# Varying a nanobody against a phage protein

The target is a phage protein from Pseudomonadota. The nanobody covers a patch of its β-strands and neighbouring loops, where aromatic side chains lie among charged ones.

Target sequence: MSIVRKGVVVTGEYSGWKIVVVGDHDGDTGGYYLYLKKSDTEGFDYWFEHEAELQAQLFDFEVEWIAY

Starting nanobody: EVQLVESGGGLVQAGGSLRLFCAASGFTFRNYNMAWLRQAPGKRREWVAYIFSMGRTNYADSVRDRFTISRDNAKNTVSLQMNSLKPEDTAIYFCAALRRGGYFSPEDVDTYPHWGQGTQVTVSS

Modelled complex:
């Protein structure tokens, strides 16, 4: 697995939360993870089988993406 | 049926090491986040370490740099390597599981639907 992108949500209910996208396509779990984190110890760990589903979910957030 | 069975507990001198194991069955292990929590006599159960299904880890501050959580998805096990043990690490250690794809809050005991029976760790001075 590898981190694909990291950023901060800039609008809406989750403004200020960190967002991390991880691909595990060829790994043990497969698919793609979207971590929406209030902190390292609180958030959501969404999982999607296909990239299209991940991209659809990402469309709901306005994100300031940063280097990873 | 979901089952989590801890092992590897025991008596150890301060400064020593132990490795705990948790064997999981009754669910698709690779779809679950796993955690270790502990409860000392007279205290509330507290979170120790968390490992996401994809292998990222988080630790409570009190154990950071001394404990290492790991998982083996092929063997359906999670382990906790505990180094530089202190008397305050004395507790019953519990394995817990939470399906990925939702809310996570490692420190909140109520978020875990599945628990083992625990294994006792006693650190003597």
């Amino acid at each position: 697995m590898s981190i694909v992108r990291k950023g901060v949500v800039v609008t809406g209910e989750y403004s200020g939360w960190k967002i991390v996208v991880v691909g595990d396509h060829d790994g043990d779990t497969g698919g793609y993870y979207l971590y929406l984190k209030k902190s390292d110890t609180e958030g959501f760990d969404y999982w999607f089988e296909h990239e299209a589903e991940l991209q659809a979910q990402l469309f709901d957030f306005e994100v300031e993406w940063i280097a990873y | 049926e979901v089952q989590l069975v801890e092992s590897g507990g025991g008596l150890v001198q301060a400064g020593g090491s132990l490795r705990l194991f948790c064997a999981a069955s009754g669910f698709t292990f690779r779809n679950y986040n796993m955690a270790w929590l502990r409860q000392a006599p007279g205290k509330r159960r507290e979170w120790v370490a968390y490992i996401f299904s994809m292998g990222r880890t988080n630790y409570a501050d009190s154990v950071r740099d001394r404990f290492t959580i790991s998982r083996d998805n092929a063997k359906n096990t999670v382990s906790l390597q505990m180094n530089s043990l202190k008397p305050e690490d004395t507790a019953i250690y519990f394995c817990a599981a939470l399906r990925r794809g939702g809310y996570f809050s490692p420190e909140d005991v109520d978020t875990y639907p599945h628990w083992g029976q625990g294994t006792q760790v006693t650190v003597s001075s």

Residues are numbered sequentially along each chain, without an antibody numbering scheme. The binder's CDR3 loop runs along target residues Thr41 to Asp45, CDR2 faces target Tyr33 and Tyr35, and CDR1 reaches target Thr29 and Asp45.

All structures and binding outcomes here are computed, not measured. Each round alters the best design so far, called the reference, and is compared with it. Changes always refer to the binder.

## Round 1: Y103T

With Y103T, computed binding goes down sharply. In CDR3, Tyr103 hydrogen-bonds to target Glu42 and rests against both Glu42 and Phe44, whereas the variant has no reliable predicted placement. Threonine is probably too short to do the same work, and tyrosine stays.

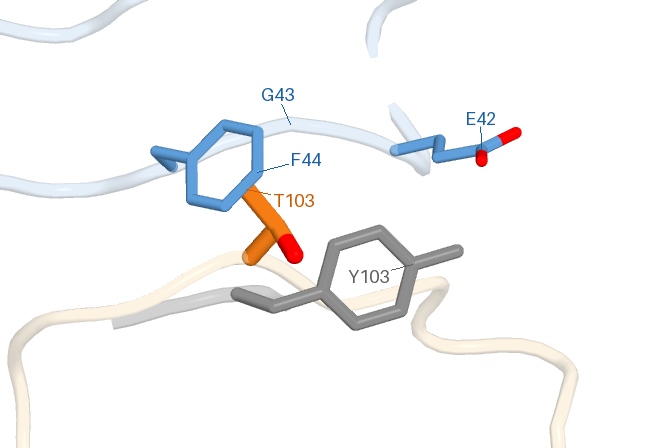
Y103T, laid onto the earlier design's pose, with the old side chain gray, the new one orange and target Glu42, Gly43 and Phe44 blue. Only one of the repeated predictions is pictured each time, with dashes for its possible hydrogen bonds; the discussion ignores those that don't recur across predictions.

## Round 2: R56F/F104N

R56F/F104N scores far below the reference and is dropped. In CDR2, Arg56 sits near target Lys37. In CDR3, Phe104 lies across that lysine and target Thr41 to Asp45, pairing its backbone with Gly43. The variant cannot be placed with confidence. Losing the broad ring is a plausible cause, but the two effects cannot be separated.

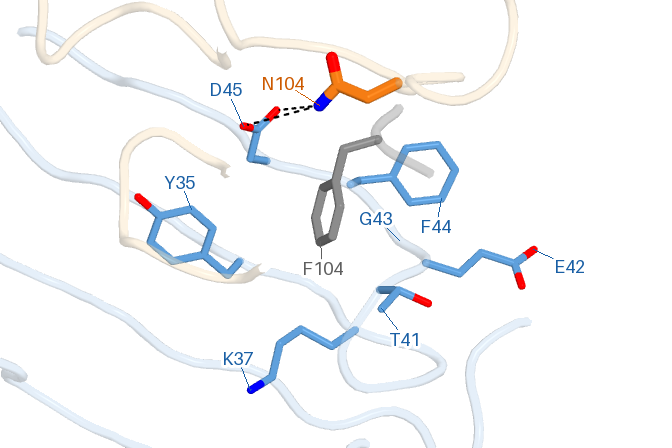
F104N beside target Tyr35, Lys37 and Thr41 to Asp45.

## Round 3: F104Y

F104Y is computed to be favorable and enters the reference. Tyr104 keeps the backbone bond and the contacts along target Thr41 to Asp45, though it no longer touches Lys37. Elsewhere, binder Asn73 meets target Asp28. A hydroxyl may suit these polar surroundings, but no new hydrogen bond explains the gain.

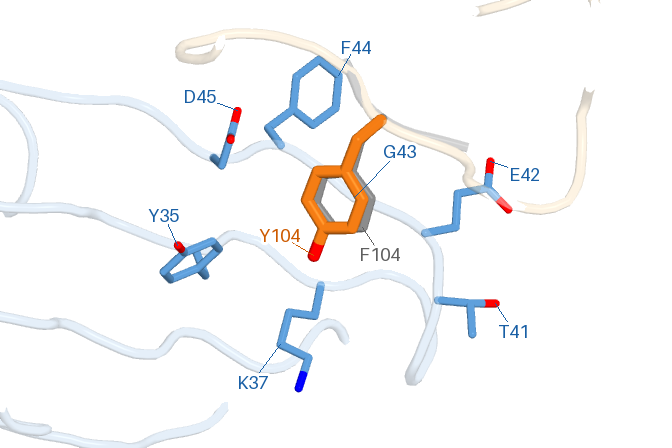
F104Y beside target Tyr35, Lys37 and Thr41 to Asp45.

## Round 4: N33L

By the model, N33L makes the nanobody far less likely to bind, so it is not kept. Asn33 of CDR1 hydrogen-bonds to target Asp45. Leucine is similar in size but cannot donate that bond, which may be why the predicted complex becomes uncertain.

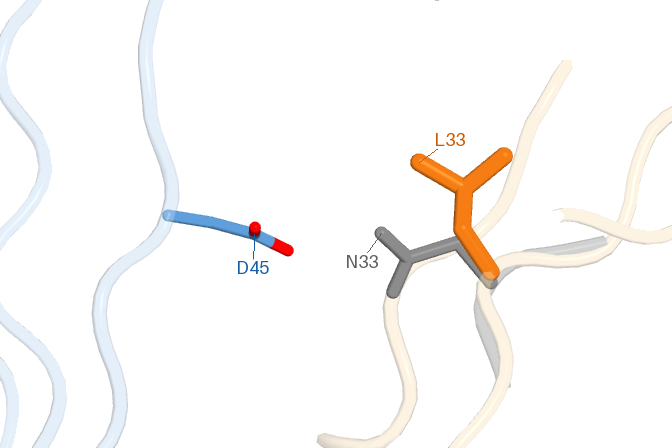
N33L near target Asp45, laid onto the earlier design's pose.

## Round 5: Y103H

Y103H scores about level with the reference, which keeps tyrosine. Histidine preserves the hydrogen bond to target Glu42 and the packing against Glu42 and Phe44, although binder Asn73 leaves target Asp28. A smaller polar ring appears sufficient here.

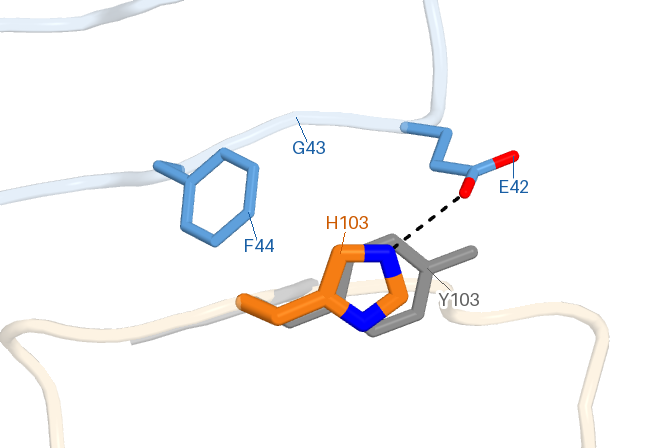
Y103H with target Glu42, Gly43 and Phe44.

## Round 6: N33D

N33D is computed to be strongly unfavorable and is discarded. No dependable complex emerges. Aspartate has nearly the shape of asparagine, but it replaces the group that donates to target Asp45 with a negative charge, probably turning attraction into repulsion.

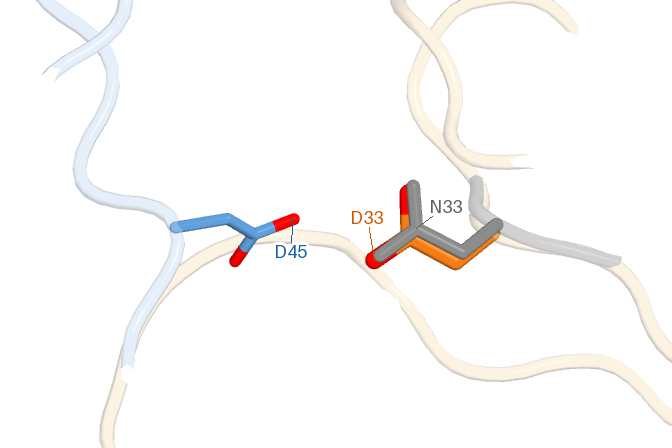
N33D near target Asp45, laid onto the earlier design's pose.

## Round 7: R56N

Computed binding goes up with R56N, which joins F104Y in the reference. Arg56 holds a positive charge close to the positive Lys37 of the target. The neutral Asn56 instead hydrogen-bonds to target Tyr35. Both the relief from repulsion and the new bond probably contribute.

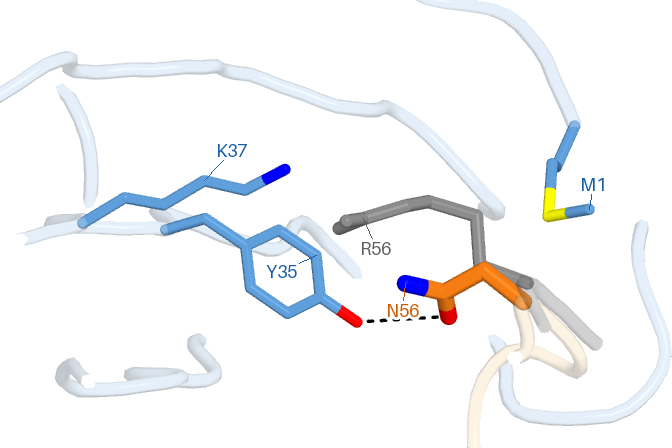
R56N with target Met1, Tyr35 and Lys37.

## Round 8: Y103Q

Y103Q scores below the reference and is set aside. Glutamine still touches target Phe44 but loses both the bond and the packing with Glu42. Binder Tyr104 also loses target Asp45, while binder Asn58 and Glu107 gain packing against target Asp40 and Thr41, respectively. A rigid ring, as in tyrosine or histidine, seems to position a hydrogen-bond donor better than a flexible chain does.

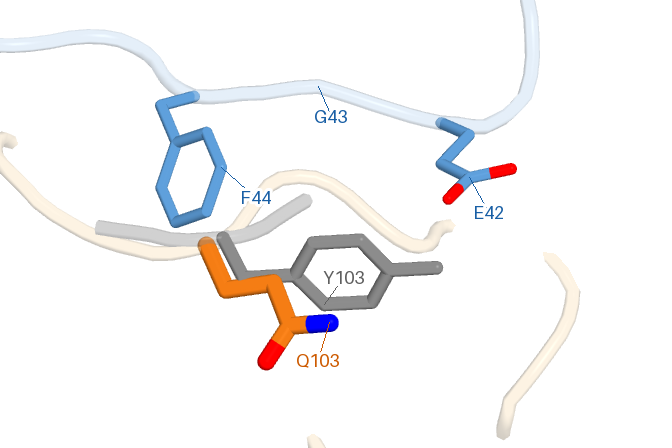
Y103Q with target Glu42, Gly43 and Phe44.

## Round 9: N33F

N33F sends computed binding far down, so binder Asn33 remains. The variant has no trustworthy pose, and its bulky ring cannot replace the hydrogen bond to target Asp45. Leucine, aspartate and phenylalanine all lack a side-chain donor, the likeliest common cause.

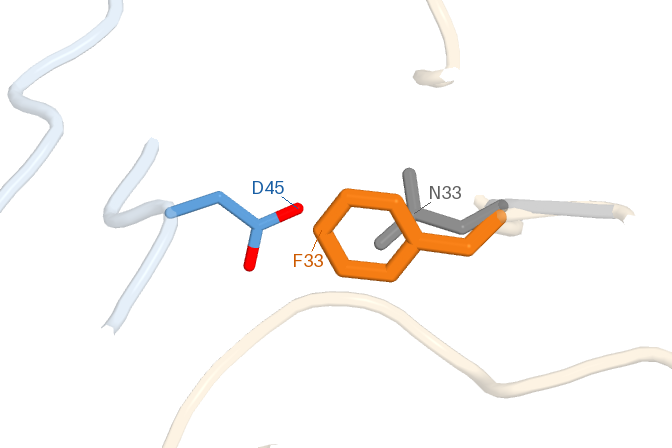
N33F near target Asp45, laid onto the earlier design's pose.

## Round 10: M54R

M54R is computed to be unfavorable, and methionine is retained. Met54 of CDR2 nestles among target Met1, Val22, Tyr33 and Tyr35. Arginine keeps these neighbours and adds a hydrogen bond to Tyr35, so the contacts alone do not explain the decline. Placing a charge in this largely nonpolar patch may cost more than the bond returns.

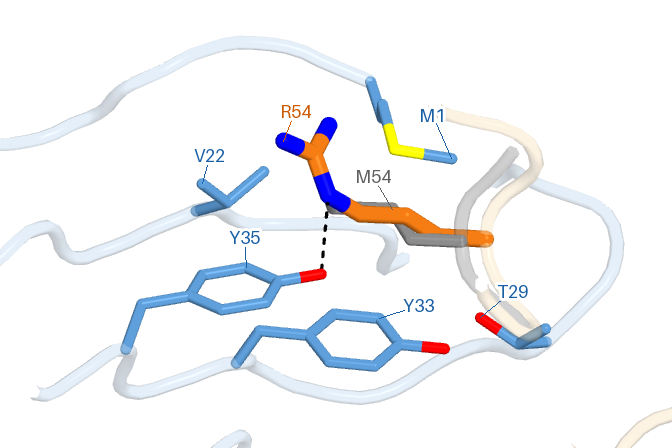
M54R among target Met1, Val22, Tyr33 and Tyr35.

## Round 11: G101I

With G101I, the model finds the nanobody much less likely to bind, and the reference stands. Gly101 of CDR3 uses its backbone to bond with both the backbone and the side chain of target Asp45. The variant's placement is unreliable, perhaps because a branched side chain prevents this close approach.

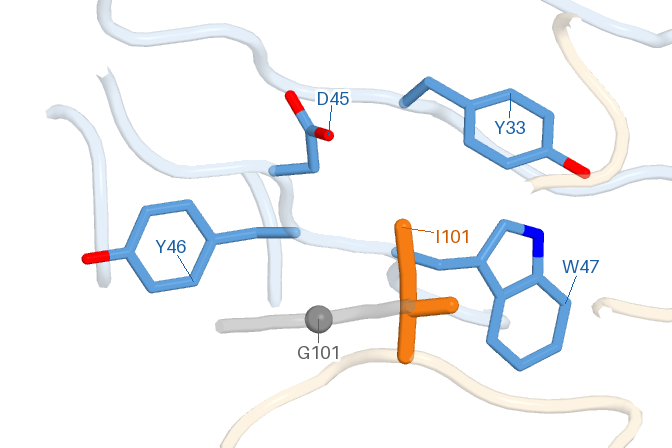
G101I with target Tyr33, Asp45, Tyr46 and Trp47.

## Round 12: M54T/R100I

M54T/R100I scores far below the reference, and neither change is kept. Thr54 loses target Val22 but bonds to target Tyr35. In CDR3, Ile100 still touches target Trp47 and adds Asp45, but lacks arginine's hydrogen bond to target Tyr33.

Binder Ser53 and Asn56 also lose their bonds to target Tyr33 and Tyr35, respectively, while binder Asn58 gains contact with target Thr41. The disturbed network around these tyrosines may explain the result, though neither change can be blamed alone.

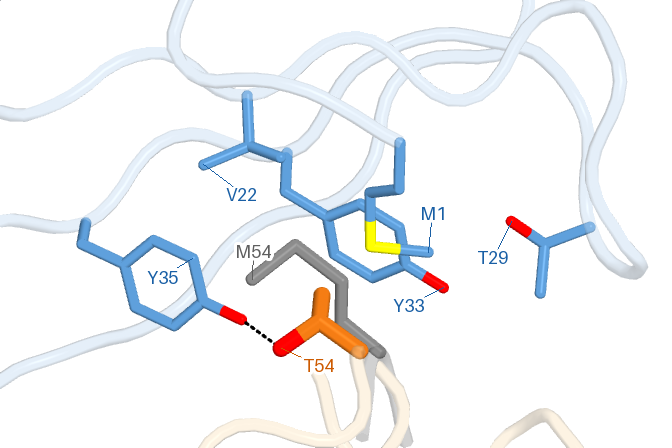
M54T among target Met1, Val22, Tyr33 and Tyr35.

## Round 13: S53R

Computed binding goes down steeply with S53R, so serine stays. The small Ser53 of CDR2 hydrogen-bonds to target Tyr33. With arginine, the model settles on no convincing arrangement, possibly because there is no room for so long a side chain.

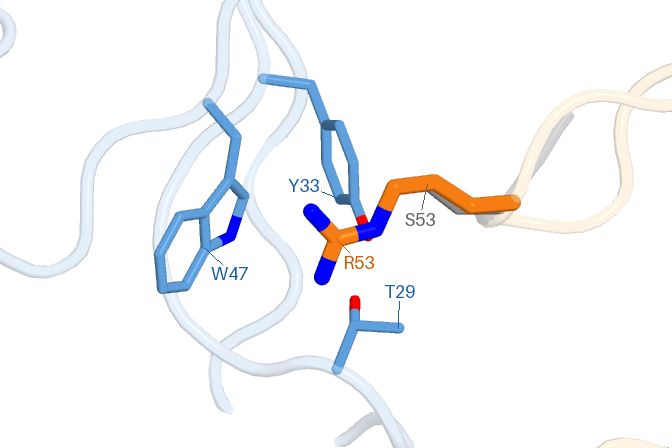
S53R with target Thr29, Tyr33 and Trp47.

## Round 14: M54F/Y104N

M54F/Y104N is computed to be highly unfavorable and is rejected. It puts a rigid ring in place of the methionine by target Val22 and removes the ring lying along target Thr41 to Asp45. The resulting pose is uncertain. Asn104 also appears in round 2, which hints that this position needs a ring, but asparagine is not tested alone.

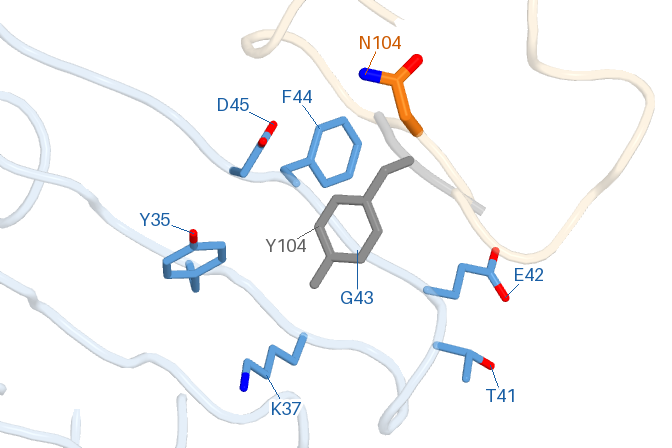
Y104N near target Thr41 to Asp45, laid onto the earlier design's pose.

## Round 15: S105H/P106M

S105H/P106M scores above the reference, and both CDR3 changes are carried forward. Ser105 only grazes target Thr41 and Glu42, whereas His105 rests against Glu42. Met106 keeps proline's contact with target Thr41 and adds a backbone-to-backbone hydrogen bond with it. Binder Glu107 now touches and bonds to Thr41 too, and binder Arg100 packs against target Tyr33.

Replacing proline frees a backbone NH and relaxes the chain, which may let it follow the target further. The gain nevertheless belongs to the pair.

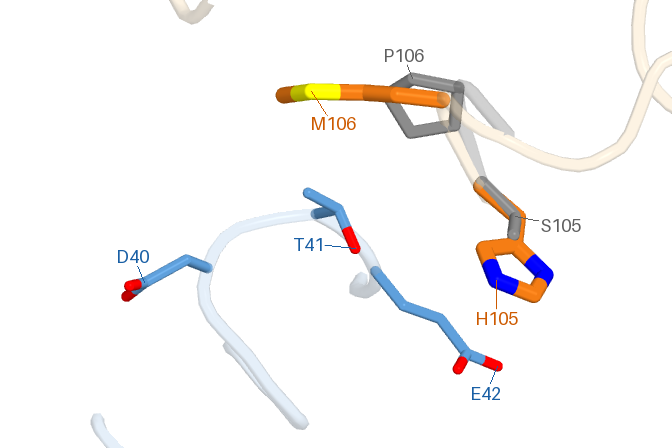
S105H/P106M with target Asp40, Thr41 and Glu42.

## Round 16: R100P

R100P leaves the nanobody far less likely to bind, by the model, and is not adopted. Arg100 bonds to target Tyr33 and lies against target Tyr33 and Trp47, while proline makes no consistent contact. The bond from binder Ser53 to target Tyr33 also disappears, as does one from binder Gly102 to target Asp45. Proline may distort the loop as well as removing the long side chain.

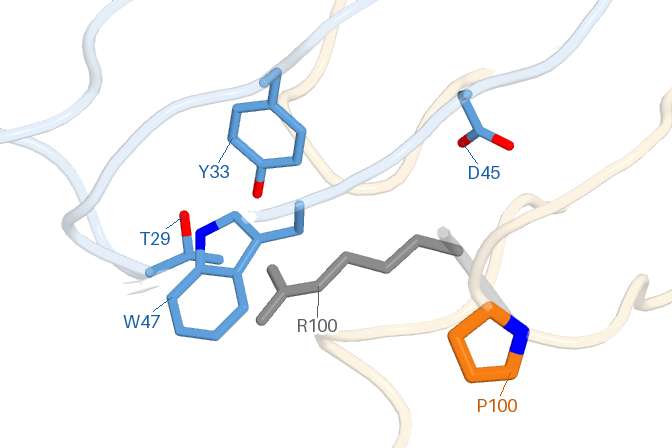
R100P with target Thr29, Tyr33, Asp45 and Trp47.

## Round 17: R100T/H105T

Computed binding goes far down with R100T/H105T, leaving the reference unchanged. Thr105 still meets target Glu42, but Thr100 loses target Tyr33 and Trp47 and merely brushes Asp45. Binder Ser53 loses its bond to target Tyr33, as in every variant lacking Arg100. That pattern points toward position 100, without excluding a cost at 105.

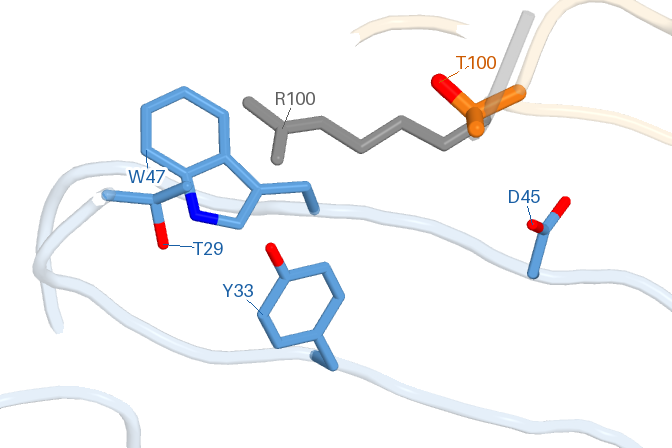
R100T with target Thr29, Tyr33, Asp45 and Trp47.

## Round 18: Y103H

Y103H, now made in the updated reference, leaves computed binding essentially unchanged. Histidine again bonds to target Glu42 and lies against Glu42 and Phe44, suggesting that either ring can fill this role. Tyrosine is retained.

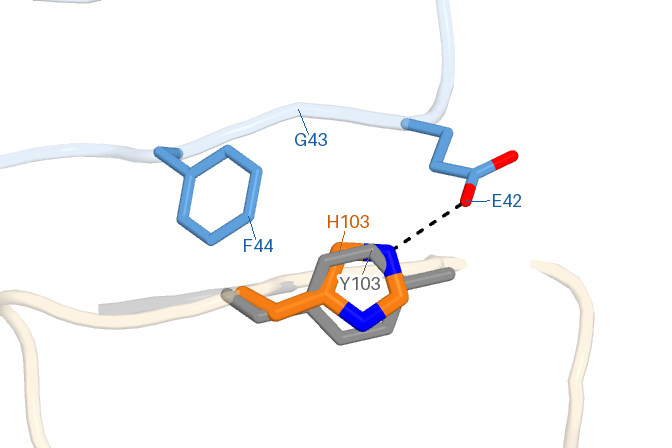
Y103H with target Glu42, Gly43 and Phe44.

## What this target wants from a binder

The best design carries R56N/F104Y/S105H/P106M. It scores far above the start, and its interface is predicted with confidence.

Final nanobody: EVQLVESGGGLVQAGGSLRLFCAASGFTFRNYNMAWLRQAPGKRREWVAYIFSMGNTNYADSVRDRFTISRDNAKNTVSLQMNSLKPEDTAIYFCAALRRGGYYHMEDVDTYPHWGQGTQVTVSS

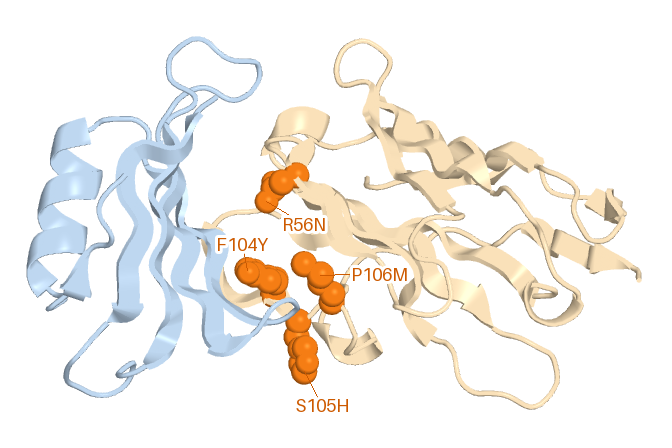
The whole final complex, with the target pale blue, the binder pale orange and side chains that differ from the start as orange spheres.

The predictions favor a CDR3 whose backbone pairs with the target at Asp45, Gly43 and Thr41. Binder Gly101 and Gly102 make the close approach, followed by a hydrogen-bonding ring at 103, either tyrosine or histidine. Tyrosine is preferred to phenylalanine at 104, and His105 with Met106 is preferred to serine with proline.

Around the target's aromatic residues, the model favors the binder's long Arg100, small Ser53 and nonpolar Met54. It also favors neutral asparagines at binder positions 33 and 56, which bond to target Asp45 and Tyr35, respectively.

The predictions argue against placing like charges beside target Lys37 or Asp45, losing the donor at binder position 33, or putting arginine at 53 or 54. They also disfavor bulk at 101 and designs that give up Arg100 or the rings at 103 and 104.